Researcher: The target is a bacterial phosphodiester glycosidase domain-containing protein, with this sequence: MLERIAGIALTCLLISNNGLSSSAVKANDVARINGLPPIGKWMIAPDGTYAHWLGDSFEGKKLREPINIVIVDAVAKTADEARDRLTRACVQAGYPIRRGHSGGYHGFIGNKLWDQLPQQKDRAFSNEPFELTNNHGRLFGPASIDGKFWFTGSLSRERVAPLSKVKHAYVSFNQARDHFADALDQKSAYKKARFVKIDNALLGDTTCTTGDHDGVGILLEAEK

The starting design is a 64-residue minibinder: MSDDLFDLDPDEFFALSPEERRAYAREEVEEERREQRRYGVDPGDEEEFTREFMRKFDAEERRR

The predicted pose of the binder on its target:
């Protein structure tokens, strides 16, 4: 299956002990948040660099893709169970696995990079088909830390603009984060626990922006 | 049906005729229904679900 090949390739790309052994993520780009494991501030592209929106630039700058969701599951007993529980919750909340979204992304949790969910080639969790205005995202994990399974996520809202030189027009990070978290809270066992200051809004940066992202994530906790 | 049949990027999708895009959208809604069943999720009235999906799709097509 292409998903296993991608996962194997990413595992193999945990590469040189010299350049990448301690992190694919700079120390200042790892958030330290009370009650959470270390989490990376950014989604990581397949080539190991910080992910930027593949569509249009925003306000003349590269659009950096932030982590804006954190998820903890203290109920699941295995990584497979935690993954399956979260995937089912996303489908139940109106965020099924959908086509039209590049894959191979990673997220930093604890001390390493974690492959994305959905694992299928070129898929994201999304509340609408790619040809409609949609909220979509990838989740990363499950990282087993202190008897719990942790995920992070990067959610964004887009509109497909067929007359544009690039096809995916950015709309919002905050709107997608909020809608996704609300949907899970209302329709699944994953409940909004609190806001977390990830401090990952790029303010005053001359080459990159995080758009409307306010530097805040939402922590979701699985209930029994 | 084949996963290759439904793996269109945006350029490929918008190169389809309006009729072909509509047919693709019908297949997308059926795929979503299958996924819901796979994960044990009850989407409610199937005819209503499909009708609302296609109504939304048609409205967006008119905007293009």
């Amino acid at each position: 299956m292409l998903e296993r090949i991608a996962g194997i390739a990413l595992t193999c790309l945990l590469i040189s002990n010299n350049g990448l052994s301690s992190s694919a993520v700079k120390a200042n780009d790892v958030a330290r948040i009370n009650g959470l494991p270390p989490i990376g501030k950014w989604m990581i592209a397949p080539d190991g660099t910080y992910a930027h929106w593949l569509g249009d630039s925003f306000e003349g700058k590269k659009l950096r893709e932030p982590i804006n969701i954190v998820i903890v599951d203290a109920v699941a007993k295995t990584a497979d169970e935690a993954r399956d529980r979260l995937t089912r919750a996303c489908v139940q909340a109106g965020y099924p696995i959908r086509r039209g979204h590049s894959g191979g992304y990673h997220g930093f949790i604890g001390n390493k990079l974690w492959d994305q969910l959905p694992q299928q080639k070129d898929r994201a969790f999304s509340n609408e088909p790619f040809e409609l205005t949609n909220n979509h995202g990838r989740l990363f994990g499950p990282a087993s830390i202190d008897g719990k399974f942790w995920f992070t996520g990067s959610l964004s809202r887009e509109r497909v603009a067929p007359l544009s030189k690039v096809k995916h027009a950015y709309v919002s990070f905050n709107q997608a984060r909020d809608h996704f978290a609300d949907a899970l809270d209302q329709k699944s066992a994953y409940k909004k626990a609190r806001f977390v200051k990830i401090d990952n809004a790029l303010l005053g940066d001359t080459t990159c922006t995080t758009g409307d992202h306010d530097g805040v994530g939402i922590l979701l906790e699985a209930e029994k | 049906m084949s996963d290759d049949l439904f793996d269109l990027d945006p350029d490929e999708f918008f190169a389809l005729s309006p009729e072909e895009r509509r047919a693709y959208a019908r297949e997308e809604v059926e795929e979503e229904r299958r996924e819901q069943r796979r994960y044990g999720v009850d989407p409610g009235d199937e005819e209503e679900f499909t009708r609302e999906f296609m109504r939304k799709f048609d409205a967006e097509e008119r905007r293009r």

How does it sit?

Modeller: All structures and outcomes here are computed predictions, not laboratory measurements. The binder lays three helices and an opening loop over a site made mostly of target loops. In the opening loop, Phe6 rests on the target's Arg99, and Asp7 forms salt bridges with Arg99 and Arg123. The binder's first helix covers the target's Phe130, Glu131, Val160, Pro162, Lys167 and His168. Its second runs along the target's Pro96 to Arg99 and reaches a helix bearing Thr87, Arg88 and Val91. Its third meets the target's Glu128, Pro129 and Leu132.

Researcher: Taking that design as the incumbent, how does a candidate with E32F fare?

Modeller: It is predicted to bind worse. Glu32, in the binder's second helix, lies against the target's Pro96 and pairs with Arg98. Phenylalanine cannot form that salt bridge, which may matter in this setting, but the candidate has no reliable pose to inspect.

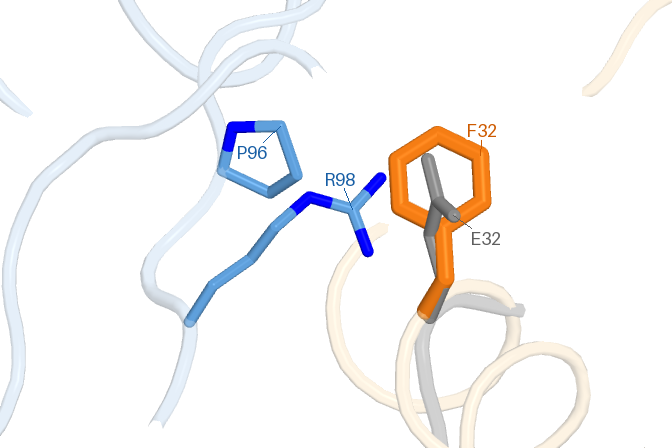
E32F beside the target's Pro96 and Arg98, with the old side chain gray, the new one orange and target residues blue. The close-ups each come from a single predicted structure, whose polar contacts are dashed; the text counts only contacts that most of the models share.

Researcher: What about D7L?

Modeller: That ranks lower. The binder's Asp7 sets its negative charge against two target arginines, Arg99 and Arg123. Leucine is similar in size but uncharged, so the loop probably loses an anchor. Where this candidate sits is uncertain.

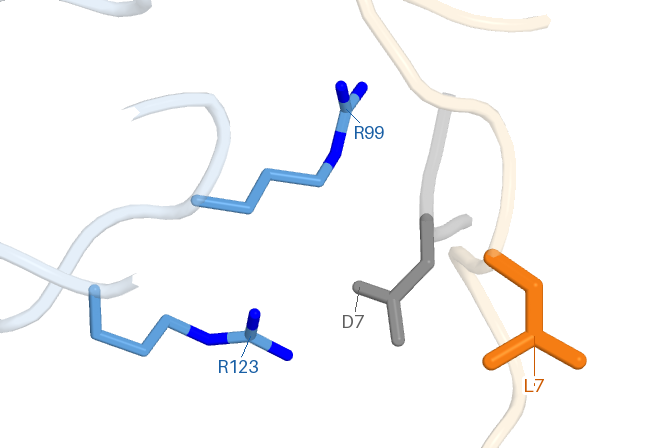
D7L with the target's Arg99 and Arg123.

Researcher: And L8Y, P10V, E28I and E35W together?

Modeller: The combination ranks lower. In the incumbent, Leu8 grazes the target's Phe130, Pro10 nestles against Phe130, Lys167 and His168, and Glu28 sits near the similarly charged Glu131. Glu35 lies over the target's Val91, Pro96 and Ile97, hydrogen bonding to the Ile97 backbone. Tryptophan might fit poorly there, but with no dependable pose, no single mutation can be blamed.

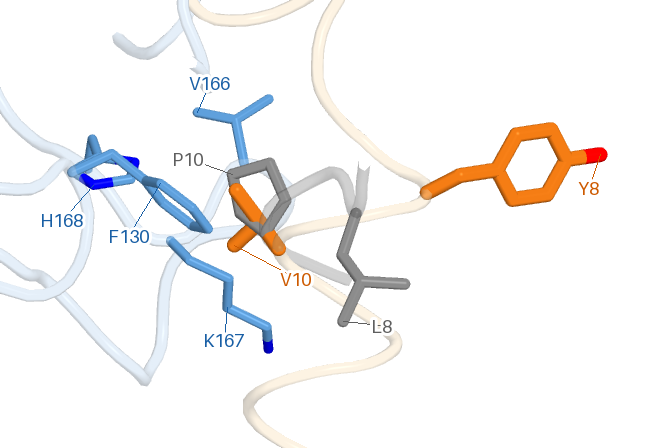
P10V and L8Y near the target's Phe130, Val166, Lys167 and His168.

Researcher: How about F6Q with G40W?

Modeller: Predicted binding is worse. The binder's Phe6 leans on the target's Arg99, while Gly40, in the loop after the second helix, only brushes Arg88. One mutation trades a ring for a polar amide, and the other adds bulk at a flexible position. The candidate's placement is unclear, and either could be responsible.

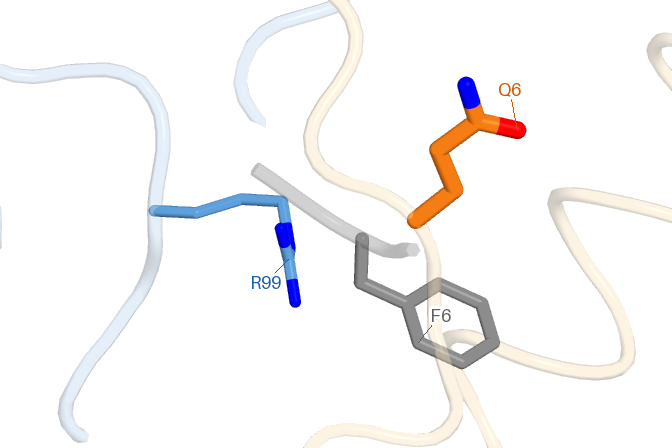
F6Q beside the target's Arg99.

Researcher: What does F14I do?

Modeller: It ranks lower. Phe14, in the binder's first helix, covers the target's nonpolar Val160 and Pro162. Isoleucine is hydrophobic too, but shorter and branched, so it may lack the ring's reach. No convincing pose emerges to confirm that.

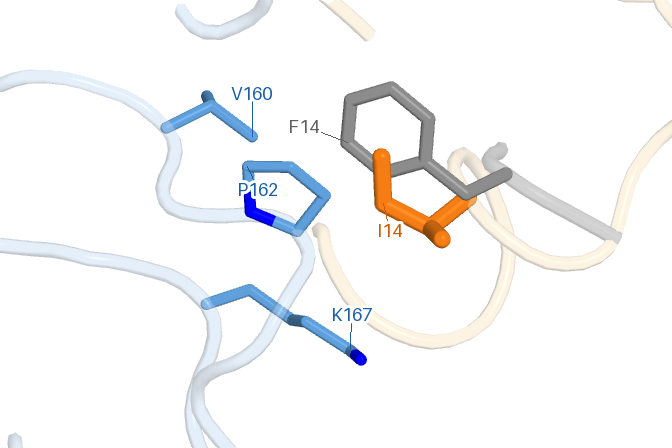
F14I with the target's Val160, Pro162 and Lys167.

Researcher: And Y24A?

Modeller: This candidate is predicted to bind worse. Tyr24, in the binder's second helix, touches the target's Arg99 and Phe130 only lightly, and the alanine version has no settled pose. Such faint contacts hardly explain the result; perhaps the tyrosine supports the binder's own fold.

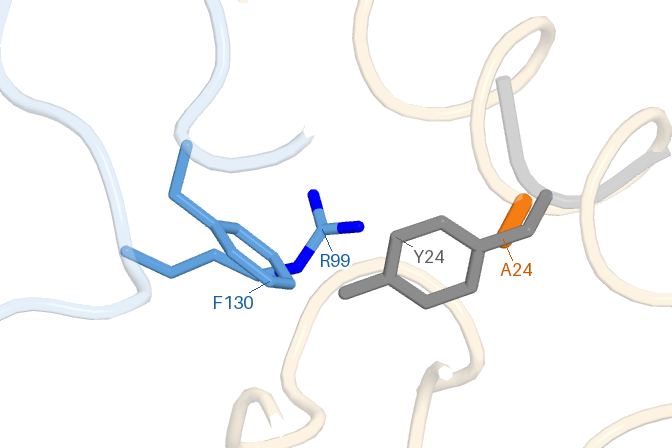
Y24A near the target's Arg99 and Phe130.

Researcher: What happens with F14E?

Modeller: It ranks lower, with no trustworthy pose. Glutamate replaces the ring that covers the target's Val160 and Pro162 with a charge that prefers water. Together with the isoleucine result, that suggests the position favors a large hydrophobic side chain.

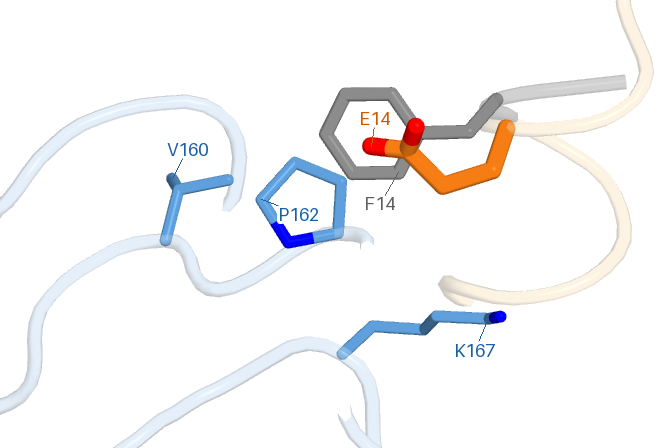
F14E with the target's Val160, Pro162 and Lys167.

Researcher: How does F6P compare?

Modeller: It is predicted to bind better and becomes the incumbent. Pro6 makes much less contact with the target's Arg99 than Phe6 does, but the backbone of the binder's Leu5 gains a hydrogen bond to that arginine. Proline restricts backbone motion, so it may hold the loop in a shape suited to this bond.

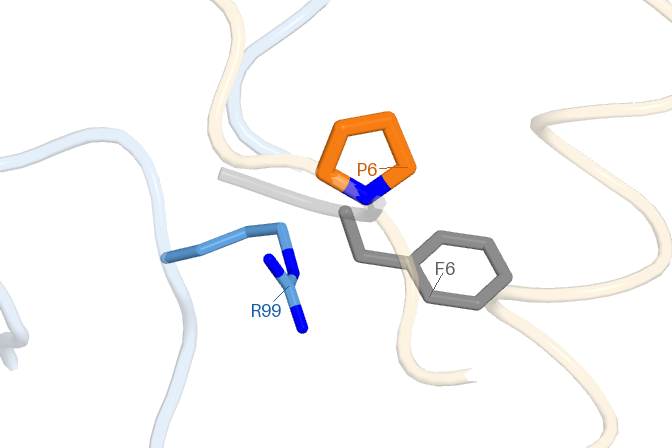
F6P beside the target's Arg99.

Researcher: What about adding Y39L and F57V?

Modeller: The pair ranks lower. Leu39, in the binder's second helix, keeps the tyrosine's packing against the target's Thr87, Arg88 and Val91. In the third helix, Phe57 lies on the target's Glu131 and Leu132, whereas valine just skims Leu132.

Distant contacts shift too. The binder's Leu8 takes over the backbone bond to Arg99 from Leu5, and Asp9 and Asp11 gain packing on the target's Lys167 and Pro162. However, Asp7 loses its bridge to Arg123 and Phe13 leaves Phe130. Those losses may outweigh the gains, though neither mutation is isolated.

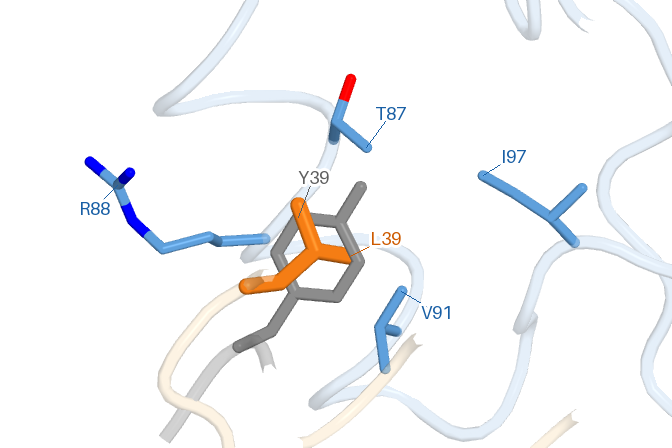
Y39L with the target's Thr87, Arg88, Val91 and Ile97.

Researcher: And E31P?

Modeller: It is predicted to bind far worse, and no clear pose remains. The binder's Glu31 forms a salt bridge with the target's Arg99. Proline removes that charge and cannot donate the backbone hydrogen bond a helix needs, so it probably disrupts the second helix too.

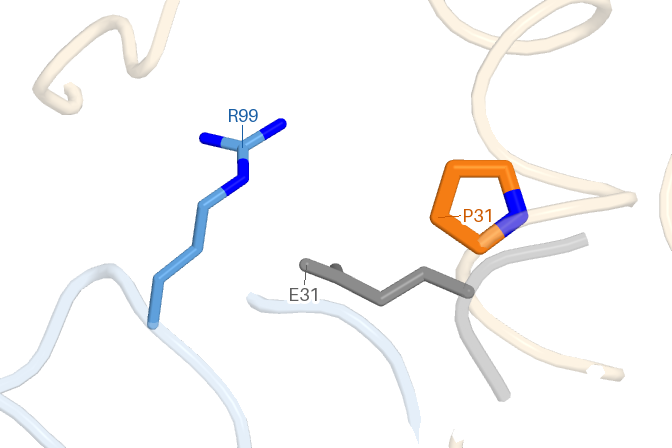
E31P beside the target's Arg99.

Researcher: Where does F57H land?

Modeller: It ranks higher and is carried forward. The binder's Phe57 rests on the target's Glu131 and Leu132, while histidine makes no consistent target contact. The contacts do not explain the gain, but they suggest this packing is dispensable.

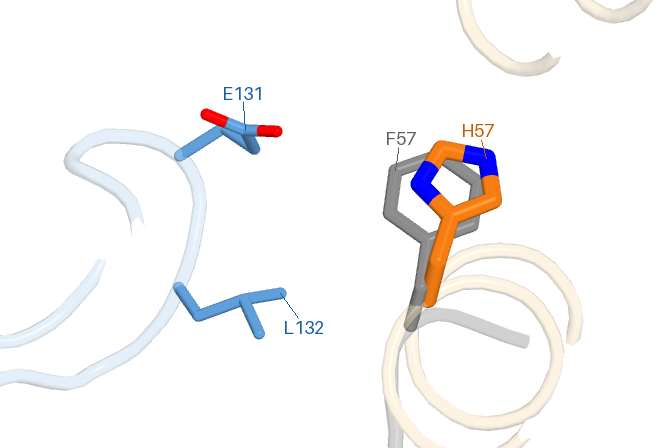
F57H near the target's Glu131 and Leu132.

Researcher: What of Y24F with K56Q?

Modeller: That candidate ranks far lower. At binder position 24, phenylalanine settles more closely on the target's Arg99 and Phe130 than tyrosine does. In the third helix, Lys56 packs and forms a salt bridge with the target's Glu128, whereas neutral Gln56 rests on Leu132 instead. The lost charge pair is a plausible cause, although the missing tyrosine hydroxyl could also matter.

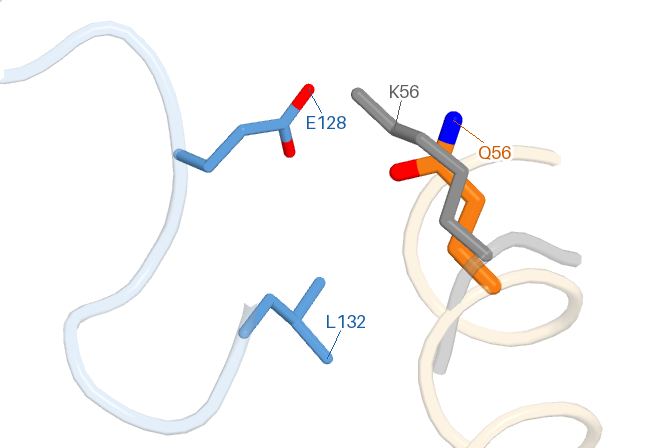
K56Q with the target's Glu128 and Leu132.

Researcher: And Y39H with K56R?

Modeller: Predicted binding is far worse. The binder's Arg56 preserves both the packing and the salt bridge with the target's Glu128. His39 still meets the target's Arg88 and Val91 but loses the tyrosine's contact with Thr87. The smaller, more polar ring may cover that helix less well, yet so modest a change does not fully explain the drop, and arginine may share the blame.

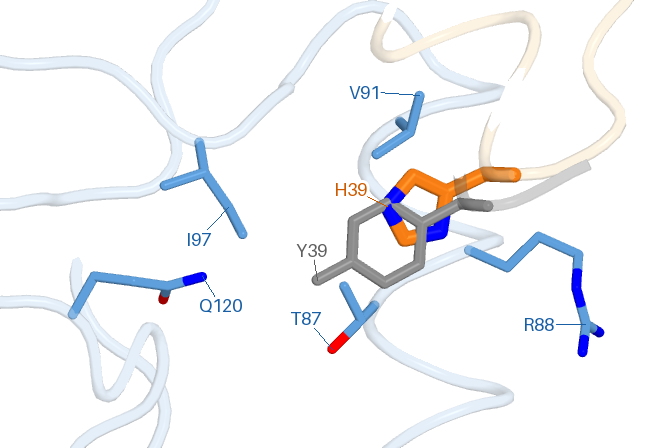
Y39H with the target's Thr87, Arg88, Val91, Ile97 and Gln120.

Researcher: How do F13Y and F53Q fare together?

Modeller: They rank higher, giving a new incumbent. In the binder's first helix, Tyr13 keeps the phenylalanine's contacts with the target's Phe130 and Glu131. In the third, Phe53 lies on the target's Pro129, while Gln53 only grazes Glu128, and the binder's Lys56 stops packing against Glu128. More polar side chains may suit the charged surroundings, but the contacts show no obvious gain, and the credit cannot be divided.

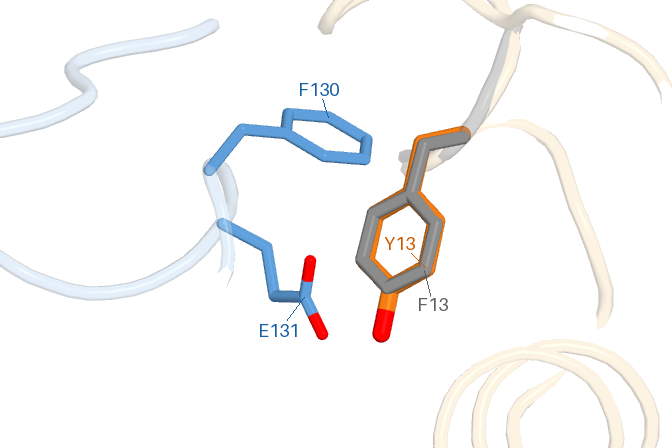
F13Y with the target's Phe130 and Glu131.

Researcher: What about E27L, E31D, E32F and E35Q, all in the second helix?

Modeller: This set is predicted to bind better, and all four are kept. Binder position 27 has no lasting target contact before or after. Asp31 retains the salt bridge to the target's Arg99, and Gln35 retains the packing on Val91, Pro96 and Ile97 and the bond to the Ile97 backbone. Phe32 stays on Pro96 but gives up the bridge to Arg98. Elsewhere, the binder's Pro10, Phe14 and Glu28 gain packing on the target's Phe130, Lys167 and Pro129, respectively.

Removing three negative charges may ease repulsion along this acidic helix. E32F alone ranks lower in the starting design, so its effect may depend on the surrounding sequence, or the other mutations may offset it.

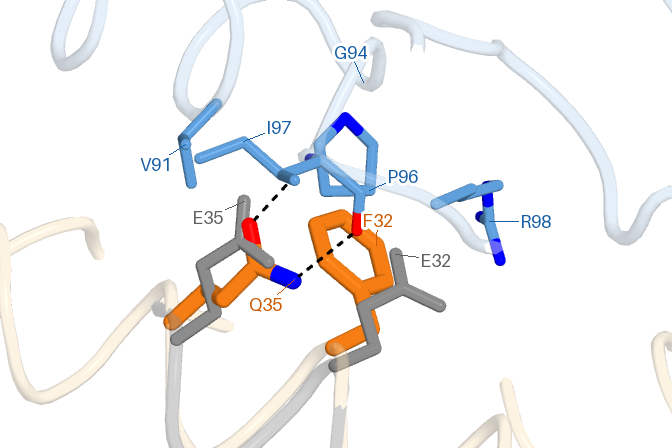
E35Q and E32F with the target's Val91, Gly94, Pro96, Ile97 and Arg98.

Researcher: What does P10I do?

Modeller: It ranks about the same, so the incumbent stays. Isoleucine keeps the proline's contacts with the target's Phe130 and Lys167 and adds His168. The binder's Asp11 also gains a salt bridge to Lys167, and Tyr24 settles on Phe130. Extra contacts do not necessarily improve predicted binding.

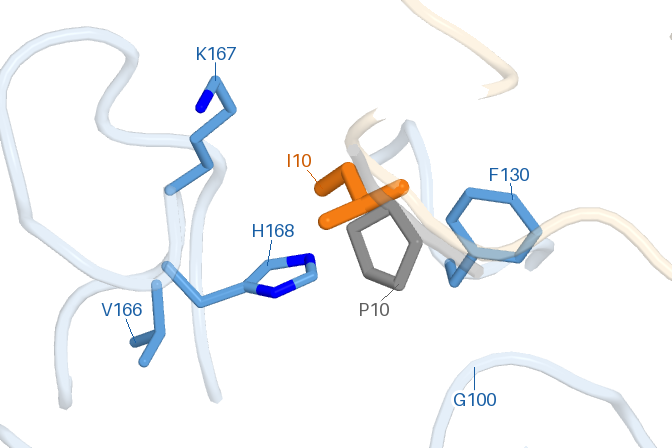
P10I with the target's Gly100, Phe130, Val166, Lys167 and His168.

Researcher: And P10S, E28Y, F32S and Q35E?

Modeller: Together they rank far lower. The binder's Ser10 loses the proline's packing on Phe130 and Lys167, merely brushing the target's Phe130, Val166 and His168. Ser32 has only faint contact with Pro96 and Arg98. Glu35 loses the glutamine's packing and backbone bond, just skimming the target's Ile97 and Gln120. Tyr28 lies on Arg99 and Phe130, where Glu28 lies on Pro129 near Glu131.

The binder's Gln36, Tyr39 and Gln53 pick up the target's Val91, Ile97 and Pro129, but apparently cannot make up for the loosened packing. Glutamate makes the position 35 contacts in earlier designs, so their loss here probably reflects the combination.

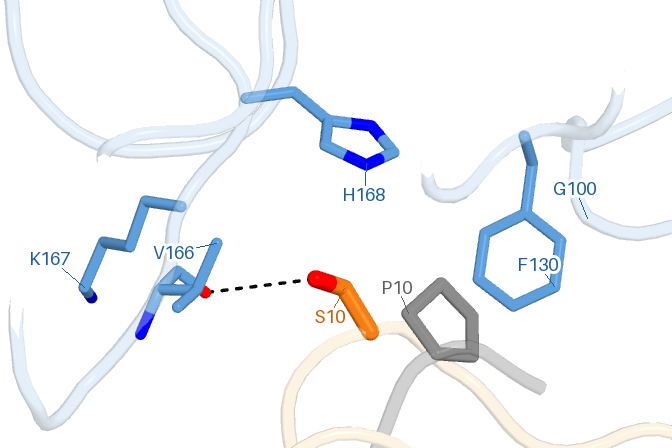
P10S with the target's Gly100, Phe130, Val166, Lys167 and His168.

Researcher: How about E28Y with F32I?

Modeller: That is predicted to bind worse. The binder's Tyr28 keeps contact with the target's Pro129, adds Arg98 and removes the like-charge pairing with Glu131. Ile32 stays on Pro96 and also reaches Arg98. These changes look favorable, so the contacts leave the result unexplained. Both candidates with Tyr28 rank lower, but both also replace Phe32.

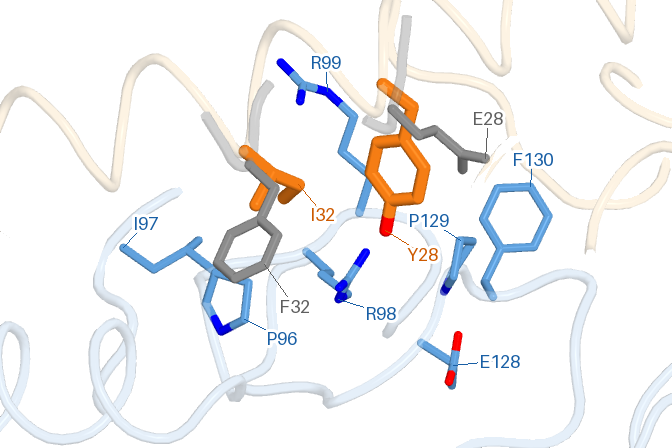
E28Y and F32I with the target's Pro96 to Arg99 and Glu128 to Phe130.

Researcher: Which design comes out best overall?

Modeller: The incumbent carrying F6P, F13Y, E27L, E31D, E32F, E35Q, F53Q and F57H. It is predicted to bind far better than the start, and its modelled interface is confident.

Its sequence is: MSDDLPDLDPDEYFALSPEERRAYARLEVEDFRRQQRRYGVDPGDEEEFTREQMRKHDAEERRR

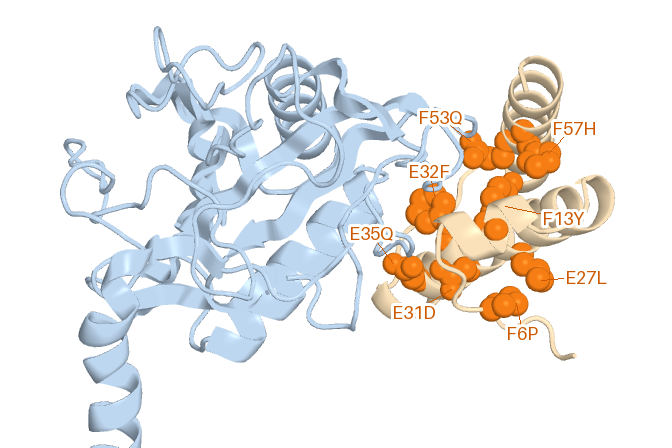
The final complex, with the target pale blue, the binder pale orange and side chains that differ from the start as orange spheres.

Researcher: So what does this target want from a binder?

Modeller: The predictions favor acidic side chains at binder positions 7 and 31, facing the target's Arg99 and, for position 7, Arg123. Proline at 6 seems to help the Leu5 backbone engage Arg99 too. Around the target's Phe130 and Lys167, they favor proline or isoleucine at 10 and aromatic rings at 13 and 14.

Along the target's Thr87 to Ile97, the best design uses Phe32 for packing, Gln35 for packing and a backbone hydrogen bond, and Tyr39 against the helix. Facing the target's Glu128, it uses Lys56 for a salt bridge and Gln53 for a hydrogen bond, while position 57 need not touch the target. Several of these choices are supported only in combination.

The predictions argue against removing the charge at 7, putting proline at 31, cutting Tyr24 down to alanine, or replacing Phe14 with a smaller or charged residue. Changes to Tyr39 and Lys56 also warrant caution, since every candidate altering either ranks lower, though always alongside another mutation.